Biochemist: The target is a dynein light chain from a flowering plant: MLEGKAVVGETDMLEAMQRHALRLAGEALDLFDVTQSTDVAHFIKKEFDRSYGGGWQCIVGTDFGSFVTHQCGCFIYFGIGSLAILLFRGNTKS

The starting minibinder, with 93 residues, is: QKSFSFKNGLIPVPPFPDYSFSFVFANFSEEDIEKNFKEFKKFEKEIEELDKELKKQGFYPNGLVFDNNSIILLYSNKDGESAYYEFRFKELQ

Modelled complex:
């Protein structure tokens, strides 16, 4: 599956959570085409919201820059195939 | 890669000690970043107005995402509800 071809670029997640994100990306690409980046992002976000609590945001594309604030331990940037994926849990009131 | 400071502070520094700030650039050169910064400046007033309106509604910016075509602003409120707004760089000619 494509999860074995994913490359982590930057993260502060625990290793198990990283593997979960990469696995979901691989699953999303089994369900959706790479041009359906919004569907890929939604799939990953929904499962992370379900698994780790609400407030996750996921960005999927081939070329982008970003500046985000996120909760500690809740950020990963990785590539899979031609896609770059940013997944993080946004700031909320403590 | 250096971050570009947006003079109006559109991306807030987190007020809480358990939060971090990150930069991610996928397949962007410094030249691409400079070009996008110039395009961003064209929307600066609209973004400031949007920030003010969303703050009245309890939404705070979480960051921004940009590509060669647009800037997407990311917001959330205290309940974890999310919003985003897209500003496209070019109109169809």
């Amino acid at each position: 599956m494509l999860e074995g071809k994913a490359v982590v670029g930057e993260t502060d997640m625990l290793e198990a959570m990283q593997r979960h994100a990469l696995r979901l990306a691989g699953e999303a690409l089994d369900l959706f085409d790479v041009t359906q980046s919004t569907d890929v992002a939604h799939f990953i976000k929904k499962e992370f919201d379900r698994s780790y609590g609400g407030g996750w945001q996921c960005i999927v594309g081939t070329d982008f820059g970003s500046f985000v604030t996120h909760q500690c331990g809740c950020f990963i940037y990785f590539g899979i195939g031609s896609l770059a994926i940013l997944l993080f849990r946004g700031n909320t009131k403590s | 890669q250096k971050s570009f400071s947006f003079k109006n502070g559109l991306i807030p520094v987190p007020p809480f000690p358990d939060y971090s700030f990150s930069f991610v650039f996928a397949n962007f050169s410094e030249e691409d970043i400079e070009k996008n910064f110039k395009e961003f400046k064209k929307f600066e007033k609209e973004i400031e107005e949007l920030d003010k309106e969303l703050k009245k509604q309890g939404f705070y910016p979480n960051g921004l995402v940009f590509d060669n075509n647009s800037i997407i602003l990311l917001y959330s409120n205290k309940d974890g509800e999310s919003a985003y707004y897209e500003f496209r760089f070019k109109e169809l000619q």

Where do they meet?

Structural biologist: Two binder strands, around residues 19–26 and 62–67, hydrogen-bond to the backbone of the target's F64–H70 strand. Binder side chains cover target F67 and reach I59, F75, Y77 and F88. All structures and binding effects here come from computation rather than measurement.

Biochemist: What does the binder mutant F4->L + F25->Y + V65->Y do?

Structural biologist: Predicted binding is weaker, and no reliable pose emerges. Originally F4 grazes target F67, F25 lies against target G65 and F67, and V65 against target I59 and F64. Tyrosine may crowd the valine's spot, but the three swaps can't be separated.

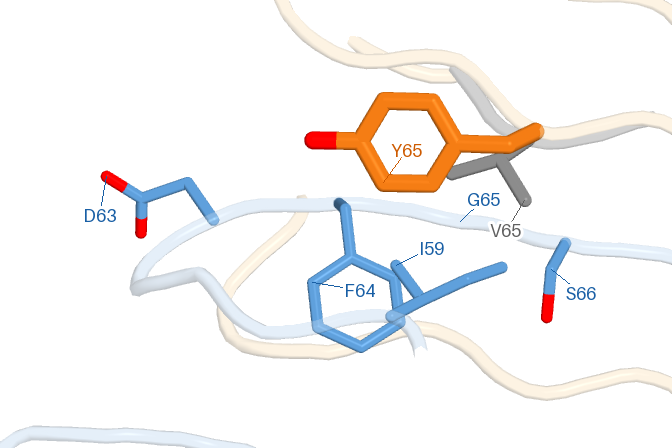
V65->Y near target I59 and F64, with the old side chain gray, the new one orange and target residues blue. Here and below, any dashes link polar atoms that lie close in one sampled model; the text counts only contacts that most of the models share.

Biochemist: And A26->Y, on the first strand?

Structural biologist: It is predicted to be neutral. Tyrosine keeps alanine's backbone hydrogen bond to target F64 but trades packing there for target T62 and A84, perhaps an even exchange.

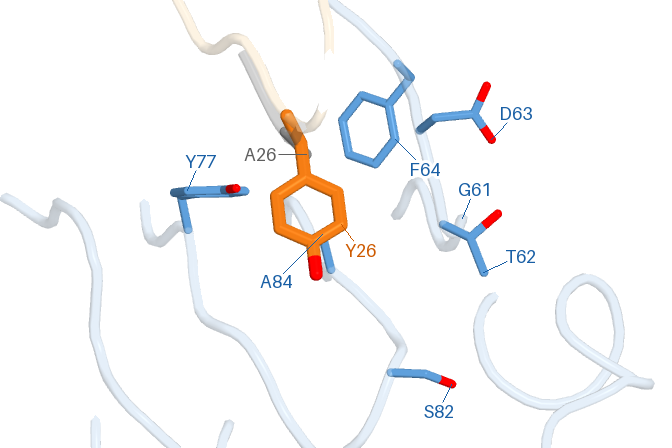
A26->Y among target T62, F64 and A84.

Biochemist: What about A26->Q?

Structural biologist: Again, predicted affinity hardly moves. Glutamine retains the backbone bond, hydrogen-bonds to target Y77 and touches target A84, while binder N62 loses its bond to target Q57.

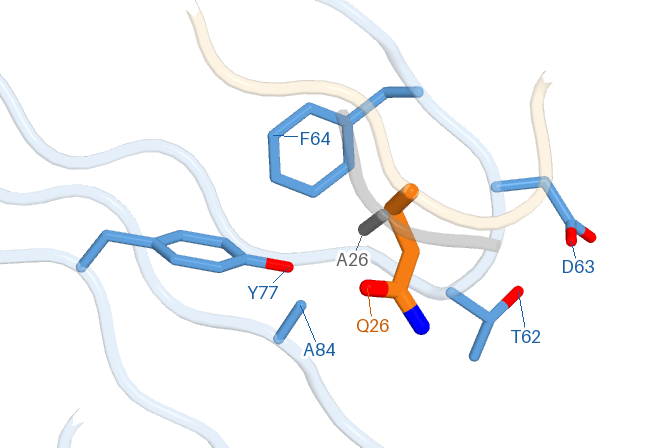
A26->Q beside target F64, Y77 and A84.

Biochemist: How does N62->Q fare, on the second strand?

Structural biologist: Predicted binding is about the same. The longer amide keeps its backbone bonds to target T69 and exchanges target Q57 for G90 and N91. Binder Y84 picks up Q57 while binder S76 releases N91, so the bonds seem merely reshuffled.

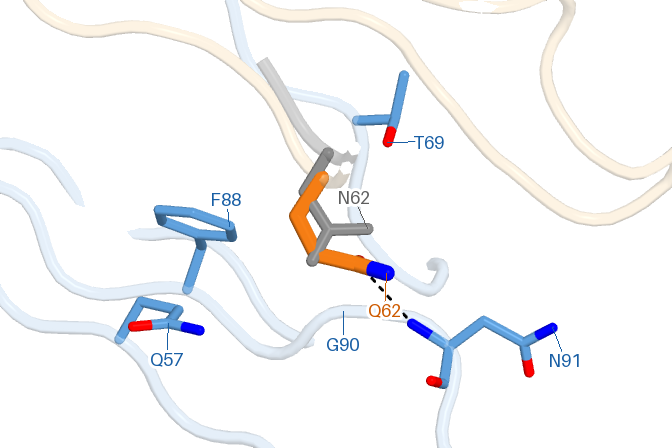
N62->Q with target Q57, T69, G90 and N91.

Biochemist: What happens with V65->E?

Structural biologist: It is predicted to be deleterious, leaving no trustworthy pose. Valine sits against the target's hydrophobic I59 and F64, where burying a charge would probably be costly.

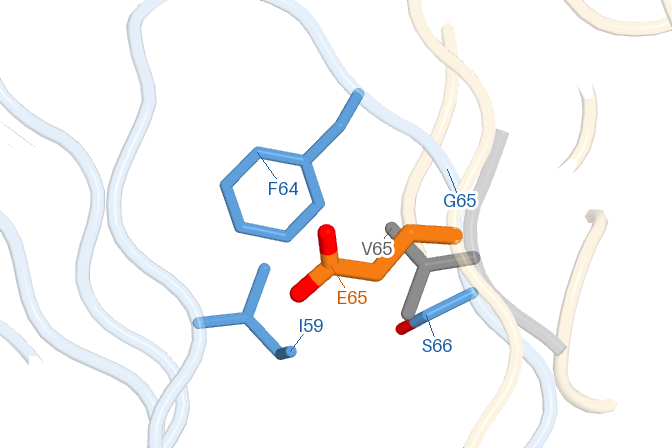
V65->E laid onto the earlier design's pose, near target I59 and F64.

Biochemist: And S82->T, on the binder's fourth strand?

Structural biologist: Predicted affinity increases, making this the current lead. Serine only brushes target Q57, whereas threonine rests against both G55 and Q57. Its extra methyl plausibly fills a gap, and threonine also suits strands.

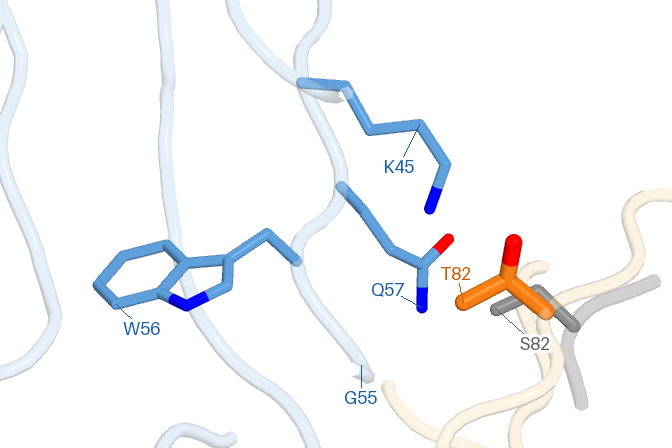
S82->T next to target G55 and Q57.

Biochemist: What does D18->G do in its loop?

Structural biologist: It is predicted to be beneficial and is carried forward. Both residues make the same backbone bond to target C72, and binder N62 even loses one to target T69. The contacts don't explain the gain, though glycine might relax the loop.

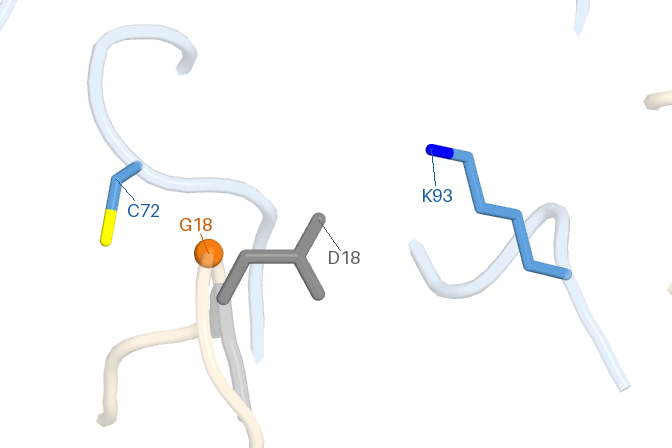
D18->G near target C72 and K93.

Biochemist: How about V13->L + Y60->L?

Structural biologist: The pair is predicted to be neutral. Residue 13 goes from no steady contact to grazing target T69, and residue 60 only skims target N91 either way.

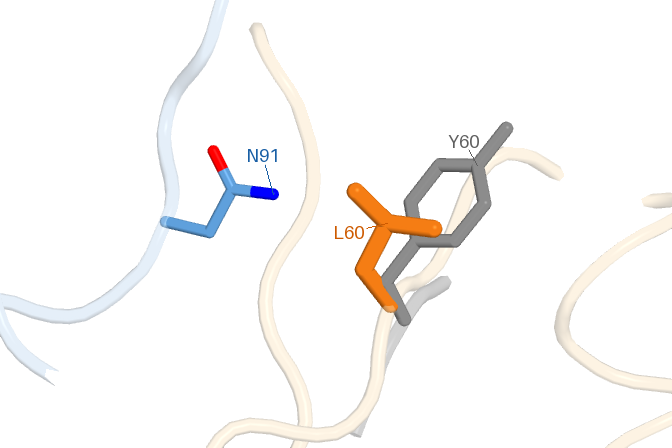
Y60->L beside target N91.

Biochemist: And F28->M, just past the first strand?

Structural biologist: Predicted binding is far weaker, with no dependable pose. Phenylalanine lies across target D63, F64 and G65, a surface that flexible methionine probably covers less well than a flat ring.

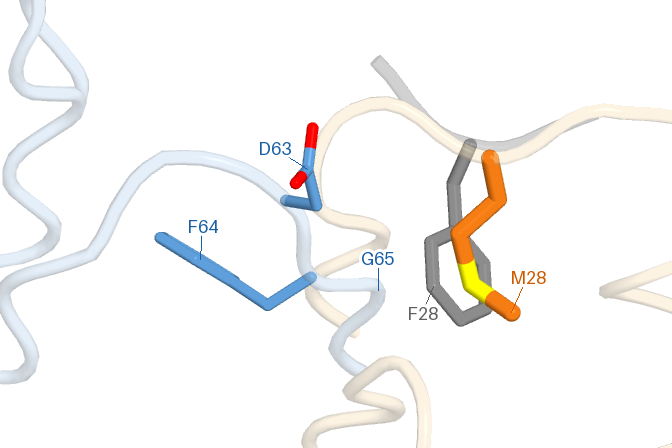
F28->M laid onto the earlier design's pose, by target D63, F64 and G65.

Biochemist: What comes of S22->K + Y60->L?

Structural biologist: Predicted binding is stronger, and both swaps enter the current lead. Lysine gives up serine's hydrogen bond to target H70 but forms a salt bridge with target E10, keeping the V68 backbone bond and F75 packing. L60 now reaches target K93 and S94. The charge pairing is a plausible cause, although neither swap appears alone.

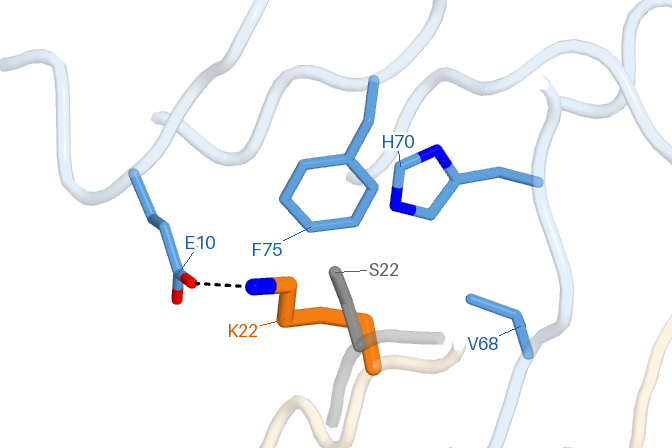
S22->K with target E10, V68, H70 and F75.

Biochemist: What about F21->L + L60->F + N62->L?

Structural biologist: Predicted affinity decreases sharply. Residue 21 loses target T69, and residue 60 leaves target K93 and S94. Leucine cannot make N62's side-chain hydrogen bonds to target Q57 and N91, and binder L74 lets go of target I59 and F88. Any of these could contribute.

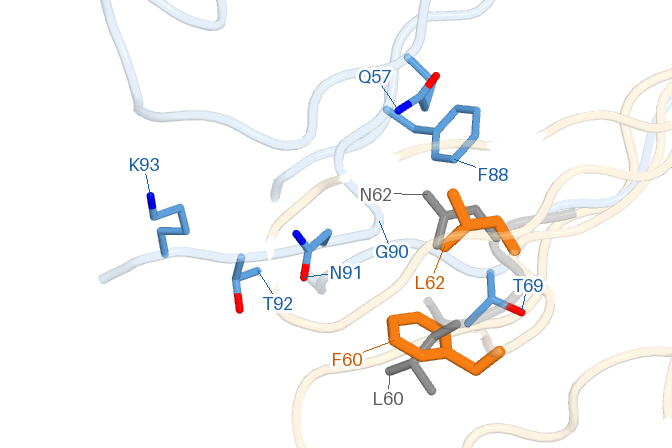
N62->L and L60->F amid target Q57, T69, G90, N91 and K93.

Biochemist: Back at position 26, what does A26->L do?

Structural biologist: It is predicted to be deleterious. Leucine keeps the backbone bond but shifts its packing from target F64 to T62, D63 and A84, and binder F28 loses target G65. Size alone can't explain this, since tyrosine is tolerated in the starting design; leucine's shape may disturb the neighboring loop.

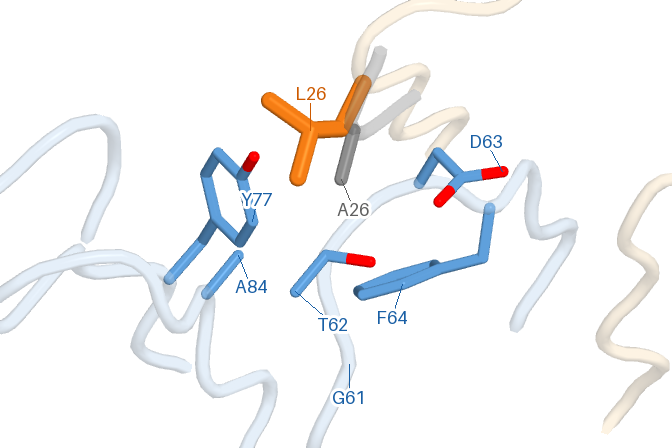
A26->L among target T62, D63, F64 and A84.

Biochemist: And A26->P + L64->A?

Structural biologist: Predicted binding is weaker. Proline touches target Y77, but it has no amide hydrogen, and the backbone bond to target F64 disappears. Binder V24 also loses a bond to target S66. A64 still bonds to and touches target F67, so frayed strand pairing is the likelier, though unproven, cause.

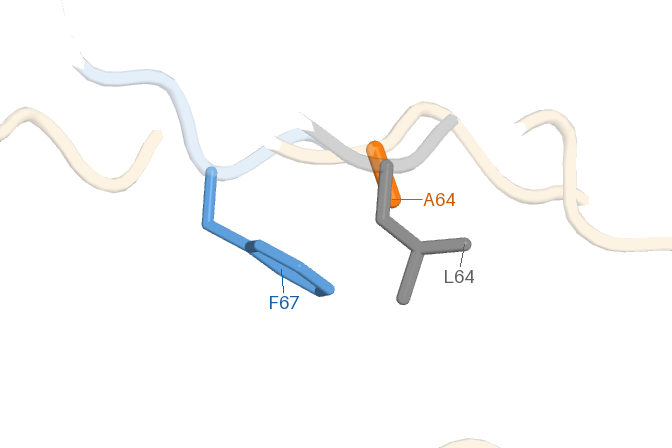
L64->A against target F67.

Biochemist: How does L60->T fare?

Structural biologist: No real change in affinity is predicted. Threonine touches target N91 instead of K93 and S94, suggesting that leucine's contacts with the target's tail matter little.

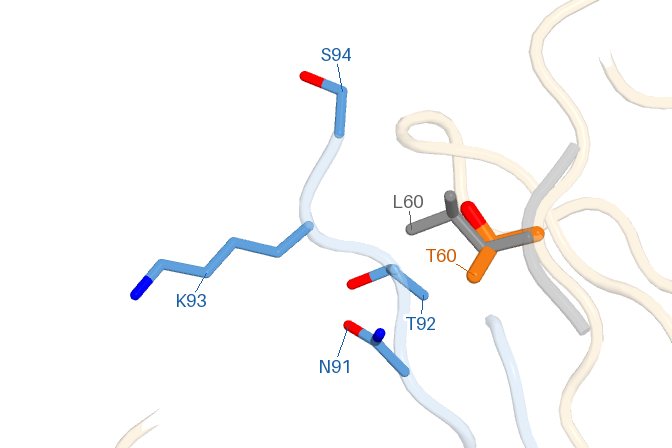
L60->T near target N91, K93 and S94.

Biochemist: What about N27->G + L64->V + Y75->F?

Structural biologist: Together they are predicted to be deleterious. Glycine forfeits asparagine's hydrogen bond to the target's T62 backbone and most contact with D63. Binder V64 and F75 keep their predecessors' contacts with target F67 and Q57, respectively, so suspicion falls on position 27.

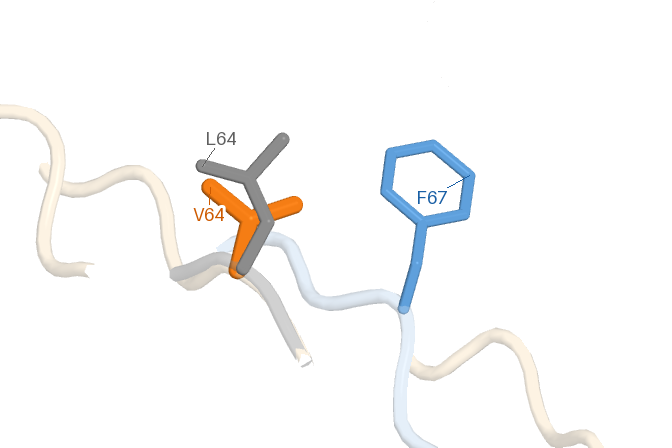
L64->V beside target F67.

Biochemist: And V13->L + F21->I + L64->V?

Structural biologist: Predicted affinity increases, and this mutant becomes the current lead. L13 grazes target T69, I21 has less contact than phenylalanine had with target F67–T69, and V64 holds target F67 as leucine did. The contacts offer no explanation. Isoleucine and valine favor strands, which might help, but no single swap can take credit.

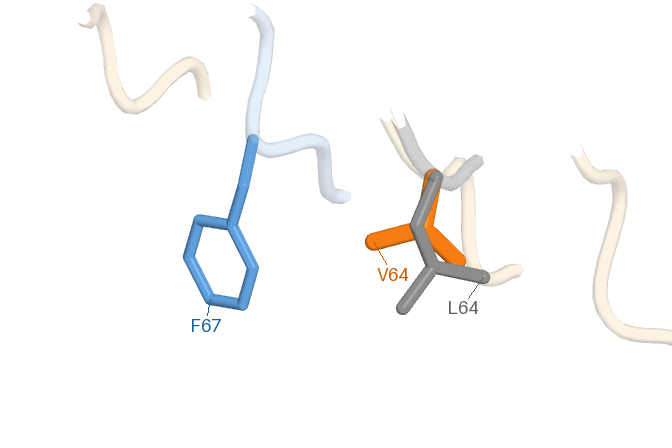
L64->V alongside target F67.

Biochemist: What does V24->I do?

Structural biologist: Predicted binding is weaker. Isoleucine keeps valine's backbone bonds to target S66 and its packing against target F75 and Y77. No lost contact accounts for it; perhaps the extra carbon crowds those rings.

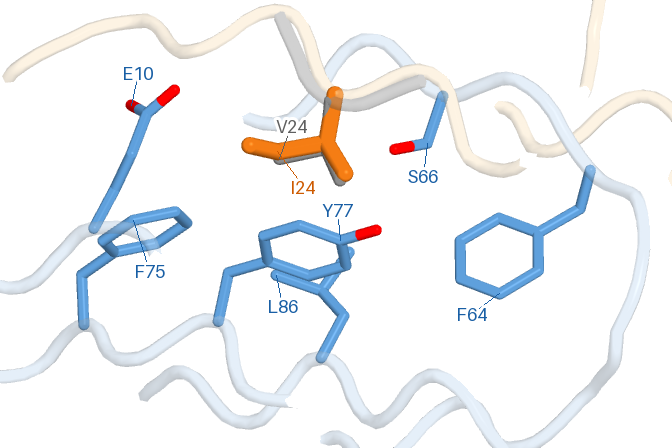
V24->I with target S66, F75 and Y77.

Biochemist: And I33->M, in the binder's helix?

Structural biologist: That swap is predicted to be deleterious. Isoleucine just brushes target F67, while methionine reaches target G65. Binder F25 loses its own contact there, so methionine may be displacing a better-suited ring.

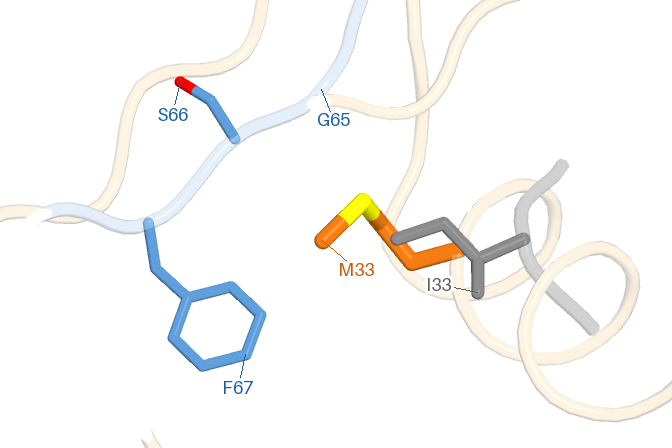
I33->M near target G65 and F67.

Biochemist: Which design comes out best overall?

Structural biologist: The one carrying V13->L + D18->G + F21->I + S22->K + Y60->L + L64->V + S82->T. It has a confidently modelled interface and far stronger predicted binding than the start: QKSFSFKNGLIPLPPFPGYSIKFVFANFSEEDIEKNFKEFKKFEKEIEELDKELKKQGFLPNGVVFDNNSIILLYSNKDGETAYYEFRFKELQ

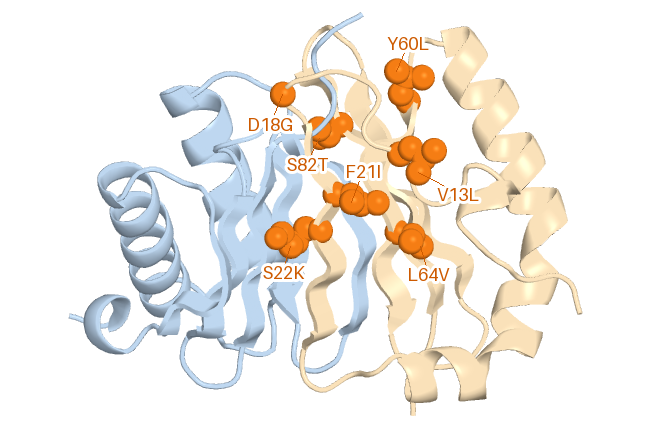
The final complex, with the target pale blue, the binder pale orange and side chains that differ from the start as orange spheres.

Biochemist: So what does this target want from a binder?

Structural biologist: The predictions favor intact backbone pairing along target F64–H70, supplied by binder positions 20, 22, 24 and 26 on one strand and 62, 64 and 66 on the other. Target F67 is covered by hydrophobic binder residues, including F6, I11, F23, F25, V64 and F66.

They also favor an aromatic ring at binder 28 over target D63–G65, and compact valines at 24, against target F75 and Y77, and at 65, against target I59 and F64. Threonine suits 82, beside target G55 and Q57, and glycine suits the loop at 18. With less certainty, they support lysine at 22 near target E10 and hydrogen-bonding amides at 27 and 62. Position 60 appears permissive.

They disfavor glutamate at 65, isoleucine at 24, methionine at 28 or 33, and leucine or probably proline at 26, where nothing tried improves on alanine.